Antibody Fv variants against a Thermomonas YCII-related domain-containing protein

The starting design was an antibody Fv modelled against a mostly helical face of a YCII-related domain-containing protein from an unclassified Thermomonas. Its structure, those of its variants and every change in binding were computed rather than measured.

Target sequence: MRHLVLVLRRPGFDAGLLPAHAAFLDGLRERGVLETSGGFTDGSGGAYLLRSIAGVEEARRIAAADPLAVHGASDIVVHEWKTH

Starting design: VH: QVQLVQSGAEVKKPGASVKVSCKASGYTSDFFIAHWVRQAPGQGLEWMGTIHYFSGYTNYAQKFQGRVSMTRDTSTSTVYMELSSLRYEDTAVYYCARWEIKPASPNVIRVTPSKSYWGQGTLVTVSS VL: QSVLTQPASVSGSPGQSITISCTGTSSDVVYLNYVSWYQQHPGKAPKLMIYEASKRPSGVSSRFSGSKSGNTASLTISGLQAEDEADYYCFSYLRGNTYVFGGGTKLTVL

Structure prediction before any mutation:
Amino acid sequence: MRHLVLVLRRPGFDAGLLPAHAAFLDGLRERGVLETSGGFTDGSGGAYLLRSIAGVEEARRIAAADPLAVHGASDIVVHEWKTH
Amino acid sequence: QVQLVQSGAEVKKPGASVKVSCKASGYTSDFFIAHWVRQAPGQGLEWMGTIHYFSGYTNYAQKFQGRVSMTRDTSTSTVYMELSSLRYEDTAVYYCARWEIKPASPNVIRVTPSKSYWGQGTLVTVSS
Amino acid sequence: QSVLTQPASVSGSPGQSITISCTGTSSDVVYLNYVSWYQQHPGKAPKLMIYEASKRPSGVSSRFSGSKSGNTASLTISGLQAEDEADYYCFSYLRGNTYVFGGGTKLTVL
């Protein structure tokens, strides 16, 4: 079971949040709960894949700590995802 | 009920440094943003910076760049603010504050203070 | 100098309504939708009264309301009471992942 987090930029996106977001992902990686991450090539946003998370509500709580959640800078959507 | 408890008042000489602590108790999480705010006697509130407790990432007001350092201790739910090269005008009450970080709804994830928690303040006096 | 401008003082009589303005003077203060208002009584830590420009936290009286228009946010206190005498600060996100308080407004209840 995995949790997919989509981070879709809203109008007026503040790129000044990106270094804080990178540090947040590094923290998840250090905790062993970040499987992969990446930006979309068209600049519209990105995604990260969480592992070893108890459920979708825990994944949403983690995503709320993402600096890109600040002041509606992005639309953040979390999916629980059964992977192969 | 989250409580933020700050370290006690300090008296410092010009040129010294001060390190103020802020410990969360009661109900804690790795996922919060702490703000440091100061208030000189008879003056308004002044934002100094933030620290993201989980990552350790910091942002500082330009006025304090080079003089302020914010850190955290992940084992004790404590954040720190250190201000160096103290001047008389750094005499102030220093507050820590944190925002509650929770989804507002399943479809909207936000980080704005629908609830904020403040420490009791720490008086730092800079005098000869 | 703050990029959020508030009047230094306002006053009103019990039962009246008063409004405190907070005006962004820089394009970096474009997130007025996320302005917060804090009340501070002497010797006390600030208390959150309004968030997201117009929303009230649980436990805050409905006499307090917030709004925005253009680059100005407003805090309105209706049915003014003696305990409303305090300092009031607007607080906003700045582009570049920083924040700022307005200069503060002293409300006197006469």
């Amino acid at each position: 079971m995995r949790h997919l987090v989509l981070v879709l930029r809203r109008p007026g996106f503040d790129a000044g949040l990106l270094p804080a977001h990178a540090a947040f992902l590094d923290g998840l990686r250090e905790r062993g709960v970040l499987e992969t991450s990446g930006g979309f090539t068209d600049g519209s946003g990105g995604a990260y894949l969480l592992r070893s998370i108890a459920g979708v509500e825990e994944a949403r709580r983690i995503a709320a700590a993402d600096p890109l959640a600040v002041h509606g800078a992005s639309d953040i959507v979390v999916h629980e995802w059964k992977t192969h | 009920q989250v409580q933020l408890v700050q370290s006690g008042a300090e008296v410092k000489k010009p040129g010294a440094s001060v390190k103020v602590s802020c410990k969360a108790s009661g109900y804690t999480s790795d996922f919060f943003i702490a703000h440091w705010v100061r208030q000189a006697p008879g003056q308004g509130l002044e934002w100094m910076g933030t620290i993201h407790y989980f990552s350790g990432y910091t942002n500082y007001a330009q006025k304090f760049q080079g003089r302020v350092s914010m850190t955290r201790d992940t084992s004790t739910s404590t954040v720190y603010m250190e201000l160096s090269s103290l001047r008389y005008e750094d005499t102030a009450v220093y507050y820590c504050a944190r925002w509650e970080i929770k989804p507002a709804s399943p479809n909207v994830i936000r980080v704005t203070p629908s609830k904020s928690y403040w420490g009791q303040g720490t008086l730092v006096t800079v005098s000869s | 100098q703050s990029v959020l401008t508030q009047p230094a003082s306002v006053s009103g009589s019990p039962g009246q309504s008063i409004t405190i303005s907070c005006t962004g003077t820089s394009s970096d203060v474009v997130y007025l939708n996320y302005v917060s208002w804090y009340q501070q009584h002497p010797g006390k830590a600030p208390k959150l009264m309004i968030y997201e420009a117009s929303k009230r936290p649980s436990g805050v009286s409905s006499r307090f309301s917030g709004s925005k228009s253009g680059n100005t946010a407003s805090l309105t206190i209706s049915g003014l009471q003696a305990e409303d005498e305090a300092d009031y600060y607007c607080f906003s996100y700045l582009r570049g992942n920083t924040y700022v308080f307005g200069g503060g407004t002293k409300l006197t209840v006469l």

Numbering is sequential along each chain. Binder residues are labelled heavy-chain or light-chain, and residues without a chain label belong to the target.

Heavy-chain CDR-H2 lay along the target helix carrying Pro19, Ala23 and Phe24, while CDR-H3 covered Ala64, Ala69 and Val70 and reached the strand residue Ile76. The light-chain loops gathered around Asp14 and His71. This design was the first baseline, and each variant was built on the best design so far.

The first variant combined light-chain Y34R and G96N. Light-chain Tyr34 in CDR-L1 had rested on His71 and hydrogen-bonded to its backbone, and light-chain Gly96 in CDR-L3 had bonded to Asp14 through its own backbone. Predicted binding paralleled the baseline, which was retained. The arginine lay against Gly72, near the like charge of Arg10, and the asparagine kept the backbone bond. Heavy-chain His52 gained a hydrogen bond to His71 while CDR-H3 lost contacts, so gains and losses may have cancelled.

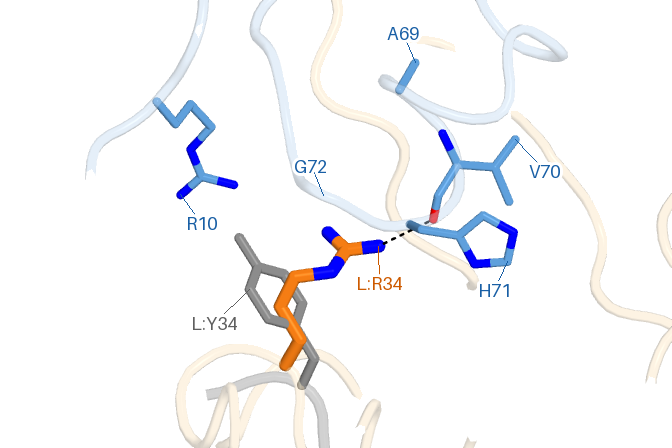
Light-chain Y34R near Arg10, His71 and Gly72, with the old side chain gray, the new one orange and target residues blue. The close-ups each come from a single predicted structure, whose polar contacts are dashed; the text goes by what most predictions agree on, which may be fewer bonds.

Next came heavy-chain Y57W and K102F. Heavy-chain Tyr57 in CDR-H2 had covered Pro19, Ala20 and Ala23, while heavy-chain Lys102 in CDR-H3 had no stable partner. The pair sharply reduced predicted binding and was dropped. The model could not place this variant reliably. Tryptophan may have been too bulky against the helix, but either mutation could have been responsible.

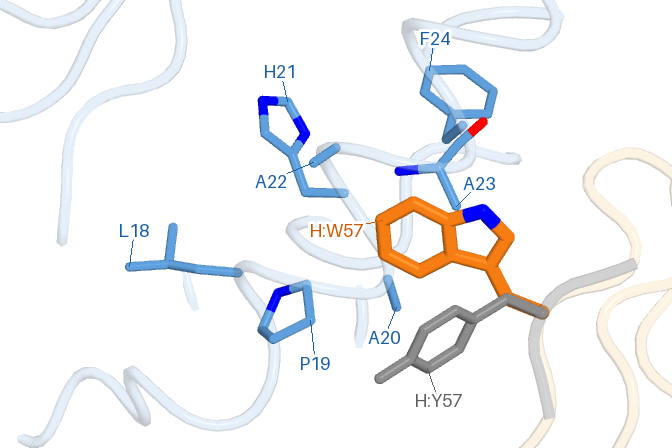
Heavy-chain Y57W, laid onto the earlier design's pose, beside Pro19, Ala20 and Ala23.

Heavy-chain H52Y was then paired with light-chain Y34R. Heavy-chain His52 in CDR-H2 had touched Pro67, and light-chain Tyr34 had sat on His71. With these in place, the target was predicted to be engaged better, and this became the baseline. The new tyrosine spanned Ala20 and Pro67 and hydrogen-bonded to His71, while the arginine bonded to the Val70 backbone. A longer ring with a polar tip plausibly suited this partly nonpolar site, though neither mutation was tested alone.

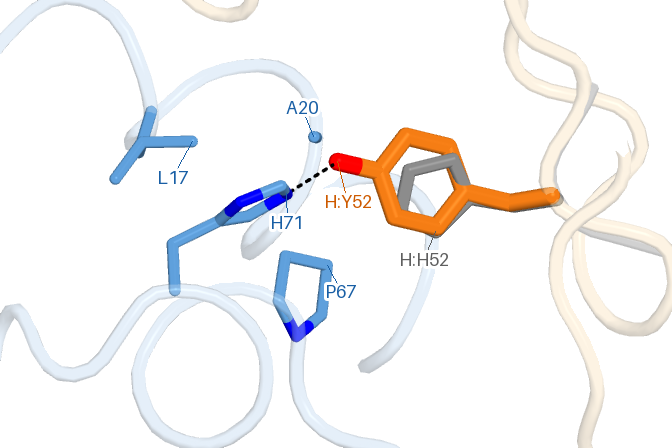
Heavy-chain H52Y among Leu17, Ala20, Pro67 and His71.

Heavy-chain P113F and K115D changed two CDR-H3 residues that had lacked lasting contact with the target. The modelled complex seemed more tightly bound, and both were carried forward. The phenylalanine reached Val70, heavy-chain Ile101 gained contact with Ala65, and the aspartate stayed clear of the target. Added hydrophobic cover was a plausible explanation, although an indirect effect of the charge reversal could not be excluded.

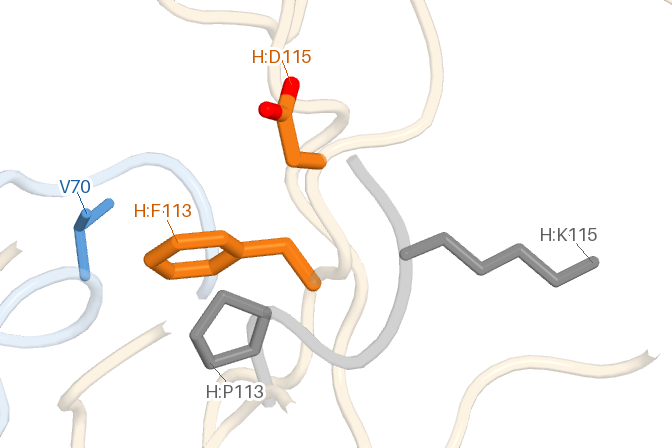
Heavy-chain P113F and K115D, shown with Val70.

Heavy-chain P103I and light-chain N97D followed. Heavy-chain Pro103 in CDR-H3 had leaned on Arg61 and Ala64, and light-chain Asn97 in CDR-L3 on Leu17. Predicted binding matched the baseline, so neither was kept. The isoleucine added Arg60 to its contacts, and the aspartate hydrogen-bonded to His71 while light-chain Tyr99 lost its bond there. His71 appeared simply to have exchanged partners.

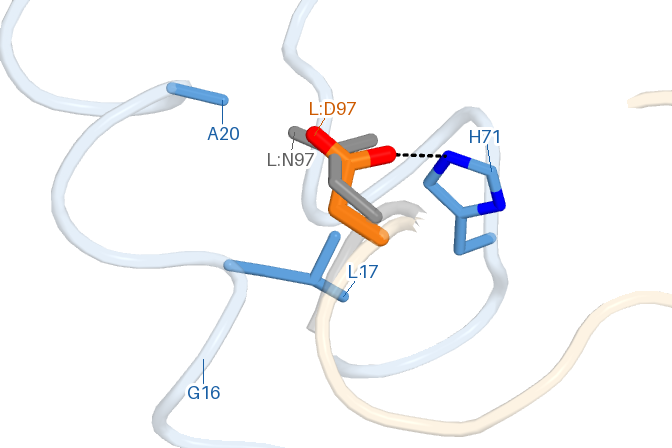
Light-chain N97D beside Leu17 and His71.

Heavy-chain Y52W and V111F enlarged two interface residues. Heavy-chain Tyr52 had touched Pro67 and bonded to His71, and heavy-chain Val111 in CDR-H3 had nestled against Ala64, Ala69 and Val70. Their effect was to reduce predicted binding, and the baseline stood. The tryptophan contacted Ala20, Pro67 and Val70 without the His71 bond, and the phenylalanine found no new partners. Heavy-chain Ile101 lost Val70 and heavy-chain Pro103 lost Arg61, suggesting that extra bulk had displaced CDR-H3.

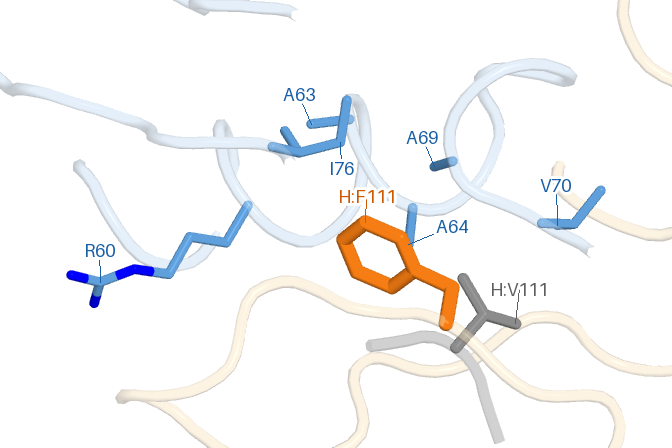
Heavy-chain V111F beside Ala64, Ala69 and Val70.

In light-chain Y31L and R95K, the CDR-L1 tyrosine had only grazed the area around Gly12 and His71, and the CDR-L3 arginine had brushed Asp14. The variant was predicted to engage the target about as well as the baseline and was not adopted. The leucine made no lasting contact, while the lysine lay on Asp14 and bonded to the Gly12 backbone. The tyrosine had probably contributed little, and the lysine's contacts brought no evident net gain.

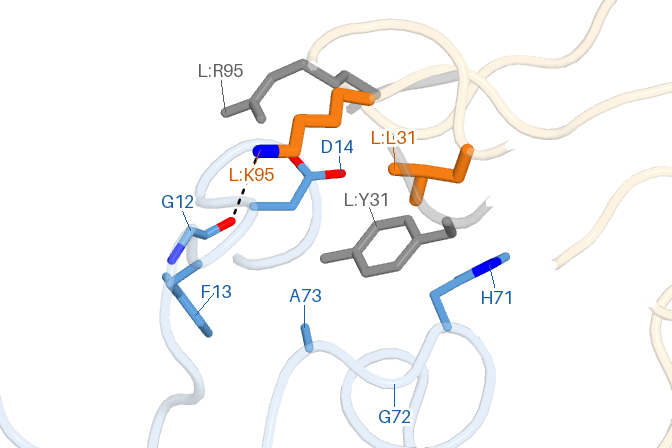
Light-chain Y31L and R95K near Gly12, Asp14 and His71.

Another variant combined heavy-chain Y52I, P103Q and I109D with light-chain R34W. Heavy-chain Tyr52 had engaged Pro67 and His71, and heavy-chain Pro103 had touched Arg61 and Ala64. Heavy-chain Ile109 in CDR-H3 had packed against Arg60, Ala64 and Ile76, pairing backbones with the last, while light-chain Arg34 had skimmed Val70, His71 and Gly72. The complex seemed far more loosely bound in the prediction, and the set was discarded. No dependable pose emerged. Putting a charge on a largely nonpolar patch and removing the tyrosine were both plausible causes.

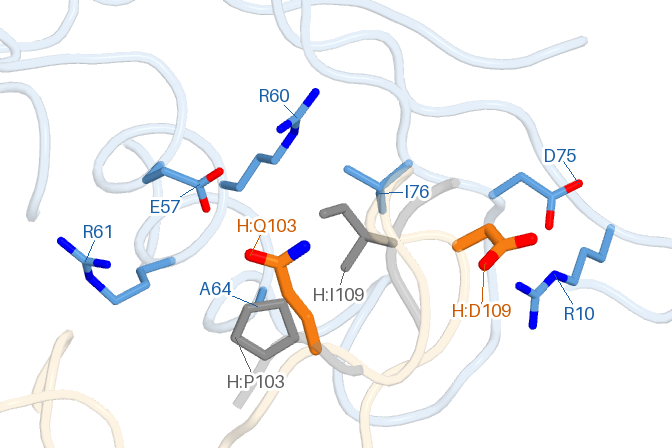
Heavy-chain I109D and P103Q near Arg60, Arg61, Ala64 and Ile76.

Heavy-chain I101T and P106L also altered CDR-H3. Heavy-chain Ile101 had covered Ala64, Ala65 and Val70, and the backbone of heavy-chain Pro106 had bonded to Arg60. Predicted binding was level with the baseline, which remained in place. The threonine kept only Val70, while the leucine preserved the backbone bond and added packing on Arg60, perhaps offsetting that loss.

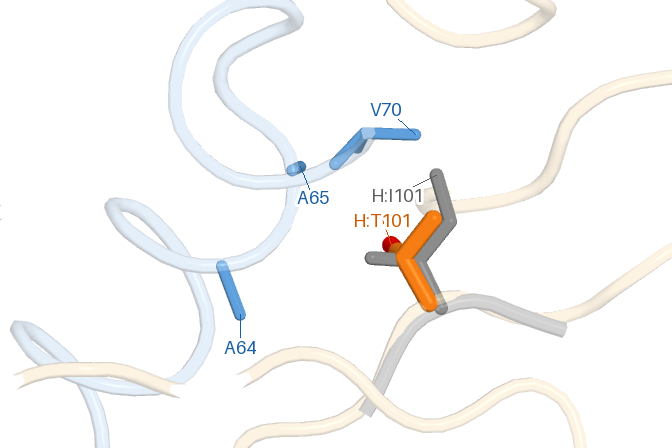
Heavy-chain I101T beside Ala64, Ala65 and Val70.

Heavy-chain P103I returned alongside heavy-chain S105N. The proline had contacted Arg61 and Ala64, and the serine had no regular partner. The pair left predicted binding as it was and was set aside. The isoleucine touched Arg60 and Ala64, and the asparagine remained unengaged. Together with the earlier isoleucine variant, this suggested that either nonpolar residue would serve at heavy-chain position 103.

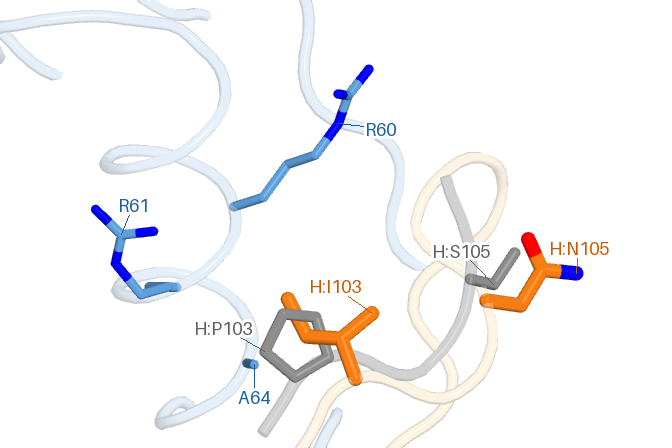
Heavy-chain P103I and S105N near Arg60, Arg61 and Ala64.

Heavy-chain V108M and F113M replaced a CDR-H3 valine lying against Asp75 and the phenylalanine on Val70. The target was predicted to be held as well as by the baseline, which was again retained. Each methionine kept its predecessor's partner, so covering Val70 apparently did not require an aromatic ring.

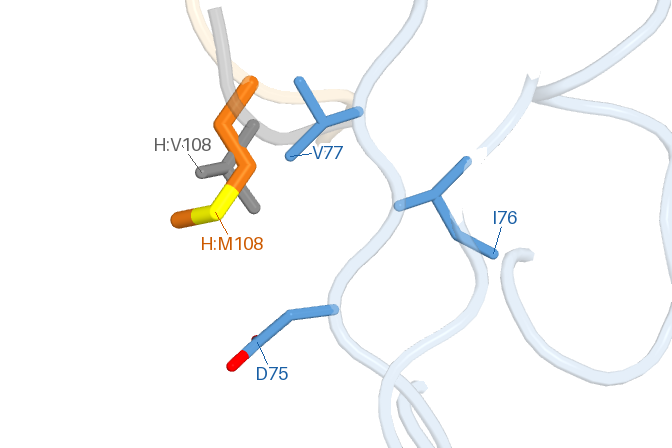
Heavy-chain V108M beside Asp75, Ile76 and Val77.

Heavy-chain F54L, Y57N and K102T were combined with light-chain Y31W. Heavy-chain Phe54 in CDR-H2 had packed against Phe24, Gly27, Leu28 and Arg31, with a backbone bond to Arg31, and heavy-chain Tyr57 had covered Pro19, Ala20 and Ala23. Heavy-chain Lys102 had merely brushed Ala64, and light-chain Tyr31 the area around Gly12 and His71. The modelled complex seemed much more loosely bound, and nothing was kept. The leucine retained only Phe24 and Arg31, the asparagine lost Pro19, and the other new residues made no stable contact. Thinner coverage of the helix was the likeliest cause.

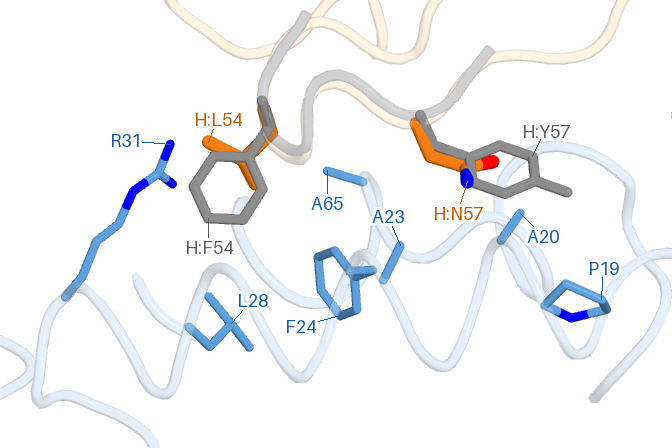
Heavy-chain F54L and Y57N along Pro19, Ala23, Phe24, Leu28 and Arg31.

Heavy-chain F54E and Y57M changed the same helix-facing rings, together with light-chain Y31N and Y99T. Light-chain Tyr31 had been marginal, while light-chain Tyr99 in CDR-L3 had both packed against and hydrogen-bonded to His71. Predicted binding fell far below the baseline, which stood. The glutamate formed a salt bridge with Arg31 but gave up the ring's packing, and the methionine touched Ala23 and Pro67. The asparagine only skimmed His71, and the threonine lost it. The salt bridge apparently could not compensate for so much lost aromatic surface.

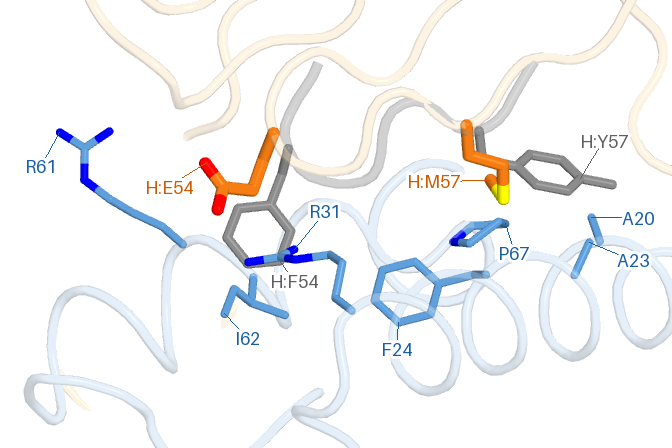
Heavy-chain F54E and Y57M near Ala23, Phe24, Arg31 and Pro67, with the old binder laid onto the new pose.

Heavy-chain T58A and K102R then came with light-chain L32F and L94M. Heavy-chain Lys102 had brushed Ala64, and the others, in CDR-H2, CDR-L1 and CDR-L3, had no consistent contact. Together they boosted predicted binding and formed the new baseline. Among the new residues, only the methionine even grazed the target, at Asp14. However, the unchanged light-chain Arg95 now lay on Asp14 and bonded to the Gly12 and Phe13 backbones. The gain may have come from repositioning CDR-L3, but could not be assigned to any one mutation.

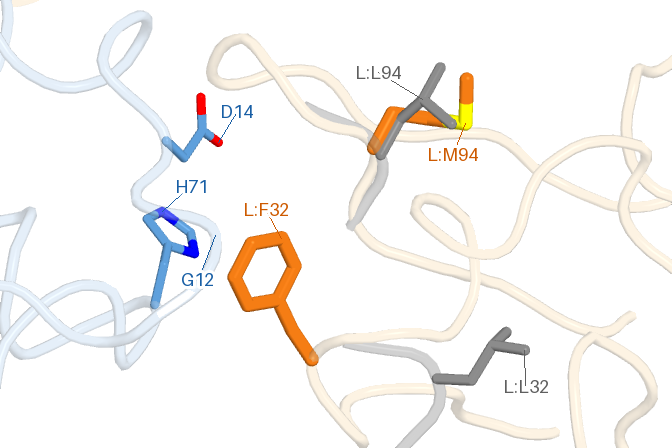
Light-chain L32F and L94M near Gly12, Asp14 and His71, with the old binder laid onto the new pose.

Heavy-chain Y52F and Y57R were joined by light-chain R95K and Y99Q. Heavy-chain Tyr52 had spanned Ala20, Pro67 and His71, and heavy-chain Tyr57 had covered Pro19, Ala20 and Ala23. Light-chain Arg95 had gripped the Gly12 to Asp14 loop, and light-chain Tyr99 had held His71. The target was predicted to be engaged far worse, so all were dropped. The phenylalanine touched Pro67, Val70 and His71 but lacked a hydroxyl to bond with, and the arginine missed Pro19. The lysine and glutamine only skimmed Asp14 and His71, respectively. These losses probably accumulated.

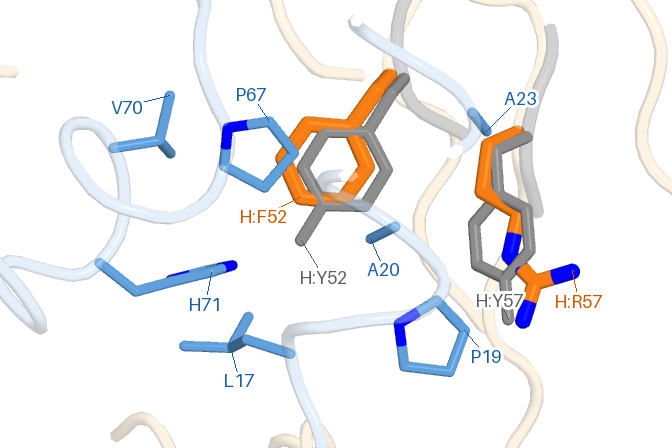
Heavy-chain Y52F and Y57R near Pro19, Ala20, Ala23, Pro67 and His71.

Heavy-chain Y57I was paired with light-chain G96N, replacing the tyrosine on Pro19, Ala20 and Ala23 and the glycine whose backbone bonded to Asp14. The modelled complex seemed more loosely bound, and the baseline was kept. The isoleucine reached Phe24 but lost Pro19, and neighbouring CDR-H2 contacts shifted. The asparagine preserved the backbone bond and had appeared earlier in a neutral variant, making the tyrosine's removal the more likely cause.

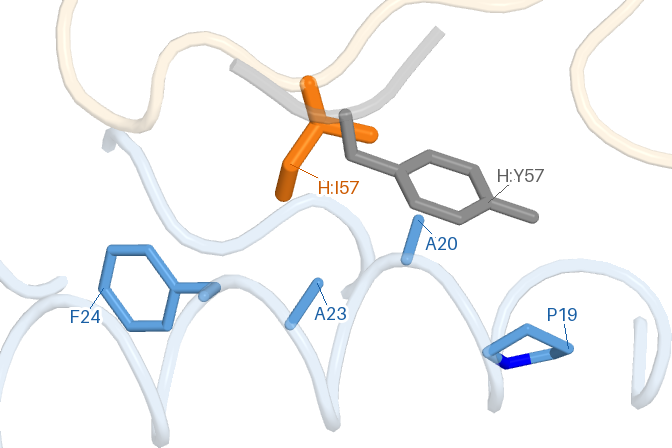
Heavy-chain Y57I beside Pro19, Ala20, Ala23 and Phe24.

Light-chain F32V and Y99W replaced a phenylalanine with no stable partner and the tyrosine that packed against and bonded to His71. Predicted binding paralleled the baseline, and neither was adopted. The valine stayed off the target, and the tryptophan kept the His71 packing without the hydrogen bond. An aromatic ring therefore seemed to matter more here than the hydroxyl.

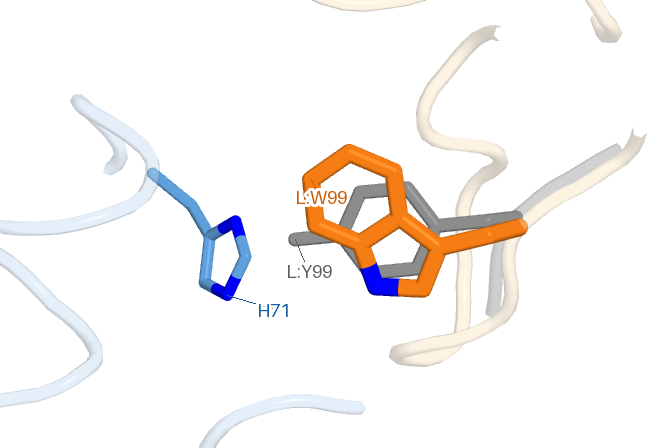
Light-chain Y99W beside His71.

The best design overall carried heavy-chain H52Y, T58A, K102R, P113F and K115D with light-chain L32F, Y34R and L94M. It was predicted to bind far better than the start, with a confidently modelled interface.

Final design: VH: QVQLVQSGAEVKKPGASVKVSCKASGYTSDFFIAHWVRQAPGQGLEWMGTIYYFSGYANYAQKFQGRVSMTRDTSTSTVYMELSSLRYEDTAVYYCARWEIRPASPNVIRVTFSDSYWGQGTLVTVSS VL: QSVLTQPASVSGSPGQSITISCTGTSSDVVYFNRVSWYQQHPGKAPKLMIYEASKRPSGVSSRFSGSKSGNTASLTISGLQAEDEADYYCFSYMRGNTYVFGGGTKLTVL

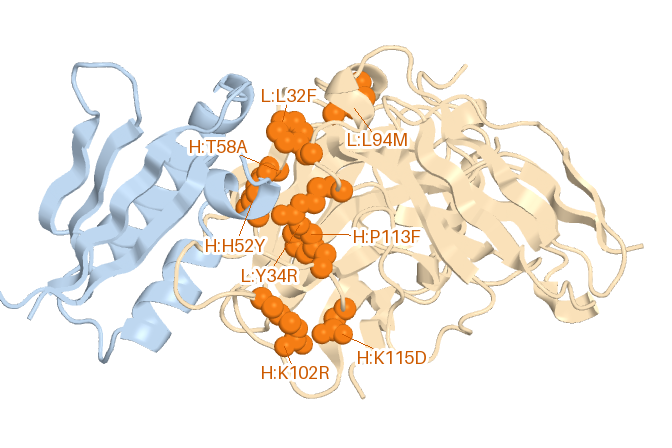
The whole final complex, with the target pale blue, the binder pale orange and side chains that differ from the start as orange spheres.

The predictions favored aromatic cover of the helix from Pro19 to Arg31, supplied by heavy-chain Phe54 and Tyr57. Every variant replacing either fared worse, though always with accompanying mutations. Around His71, they favored tyrosine at heavy-chain position 52 and an aromatic ring at light-chain position 99. The Ala64, Val70 and Ile76 patch suited nonpolar residues, with heavy-chain Ile109, a compact heavy-chain Val111, and phenylalanine or methionine at heavy-chain position 113. The Gly12 to Asp14 loop suited hydrogen bonds from light-chain Tyr93, Arg95 and Gly96, while heavy-chain positions 103, 105 and 108 tolerated some change. The predictions argued against extra bulk at already packed positions, charge on the nonpolar patches, and trading aromatic packing for a salt bridge.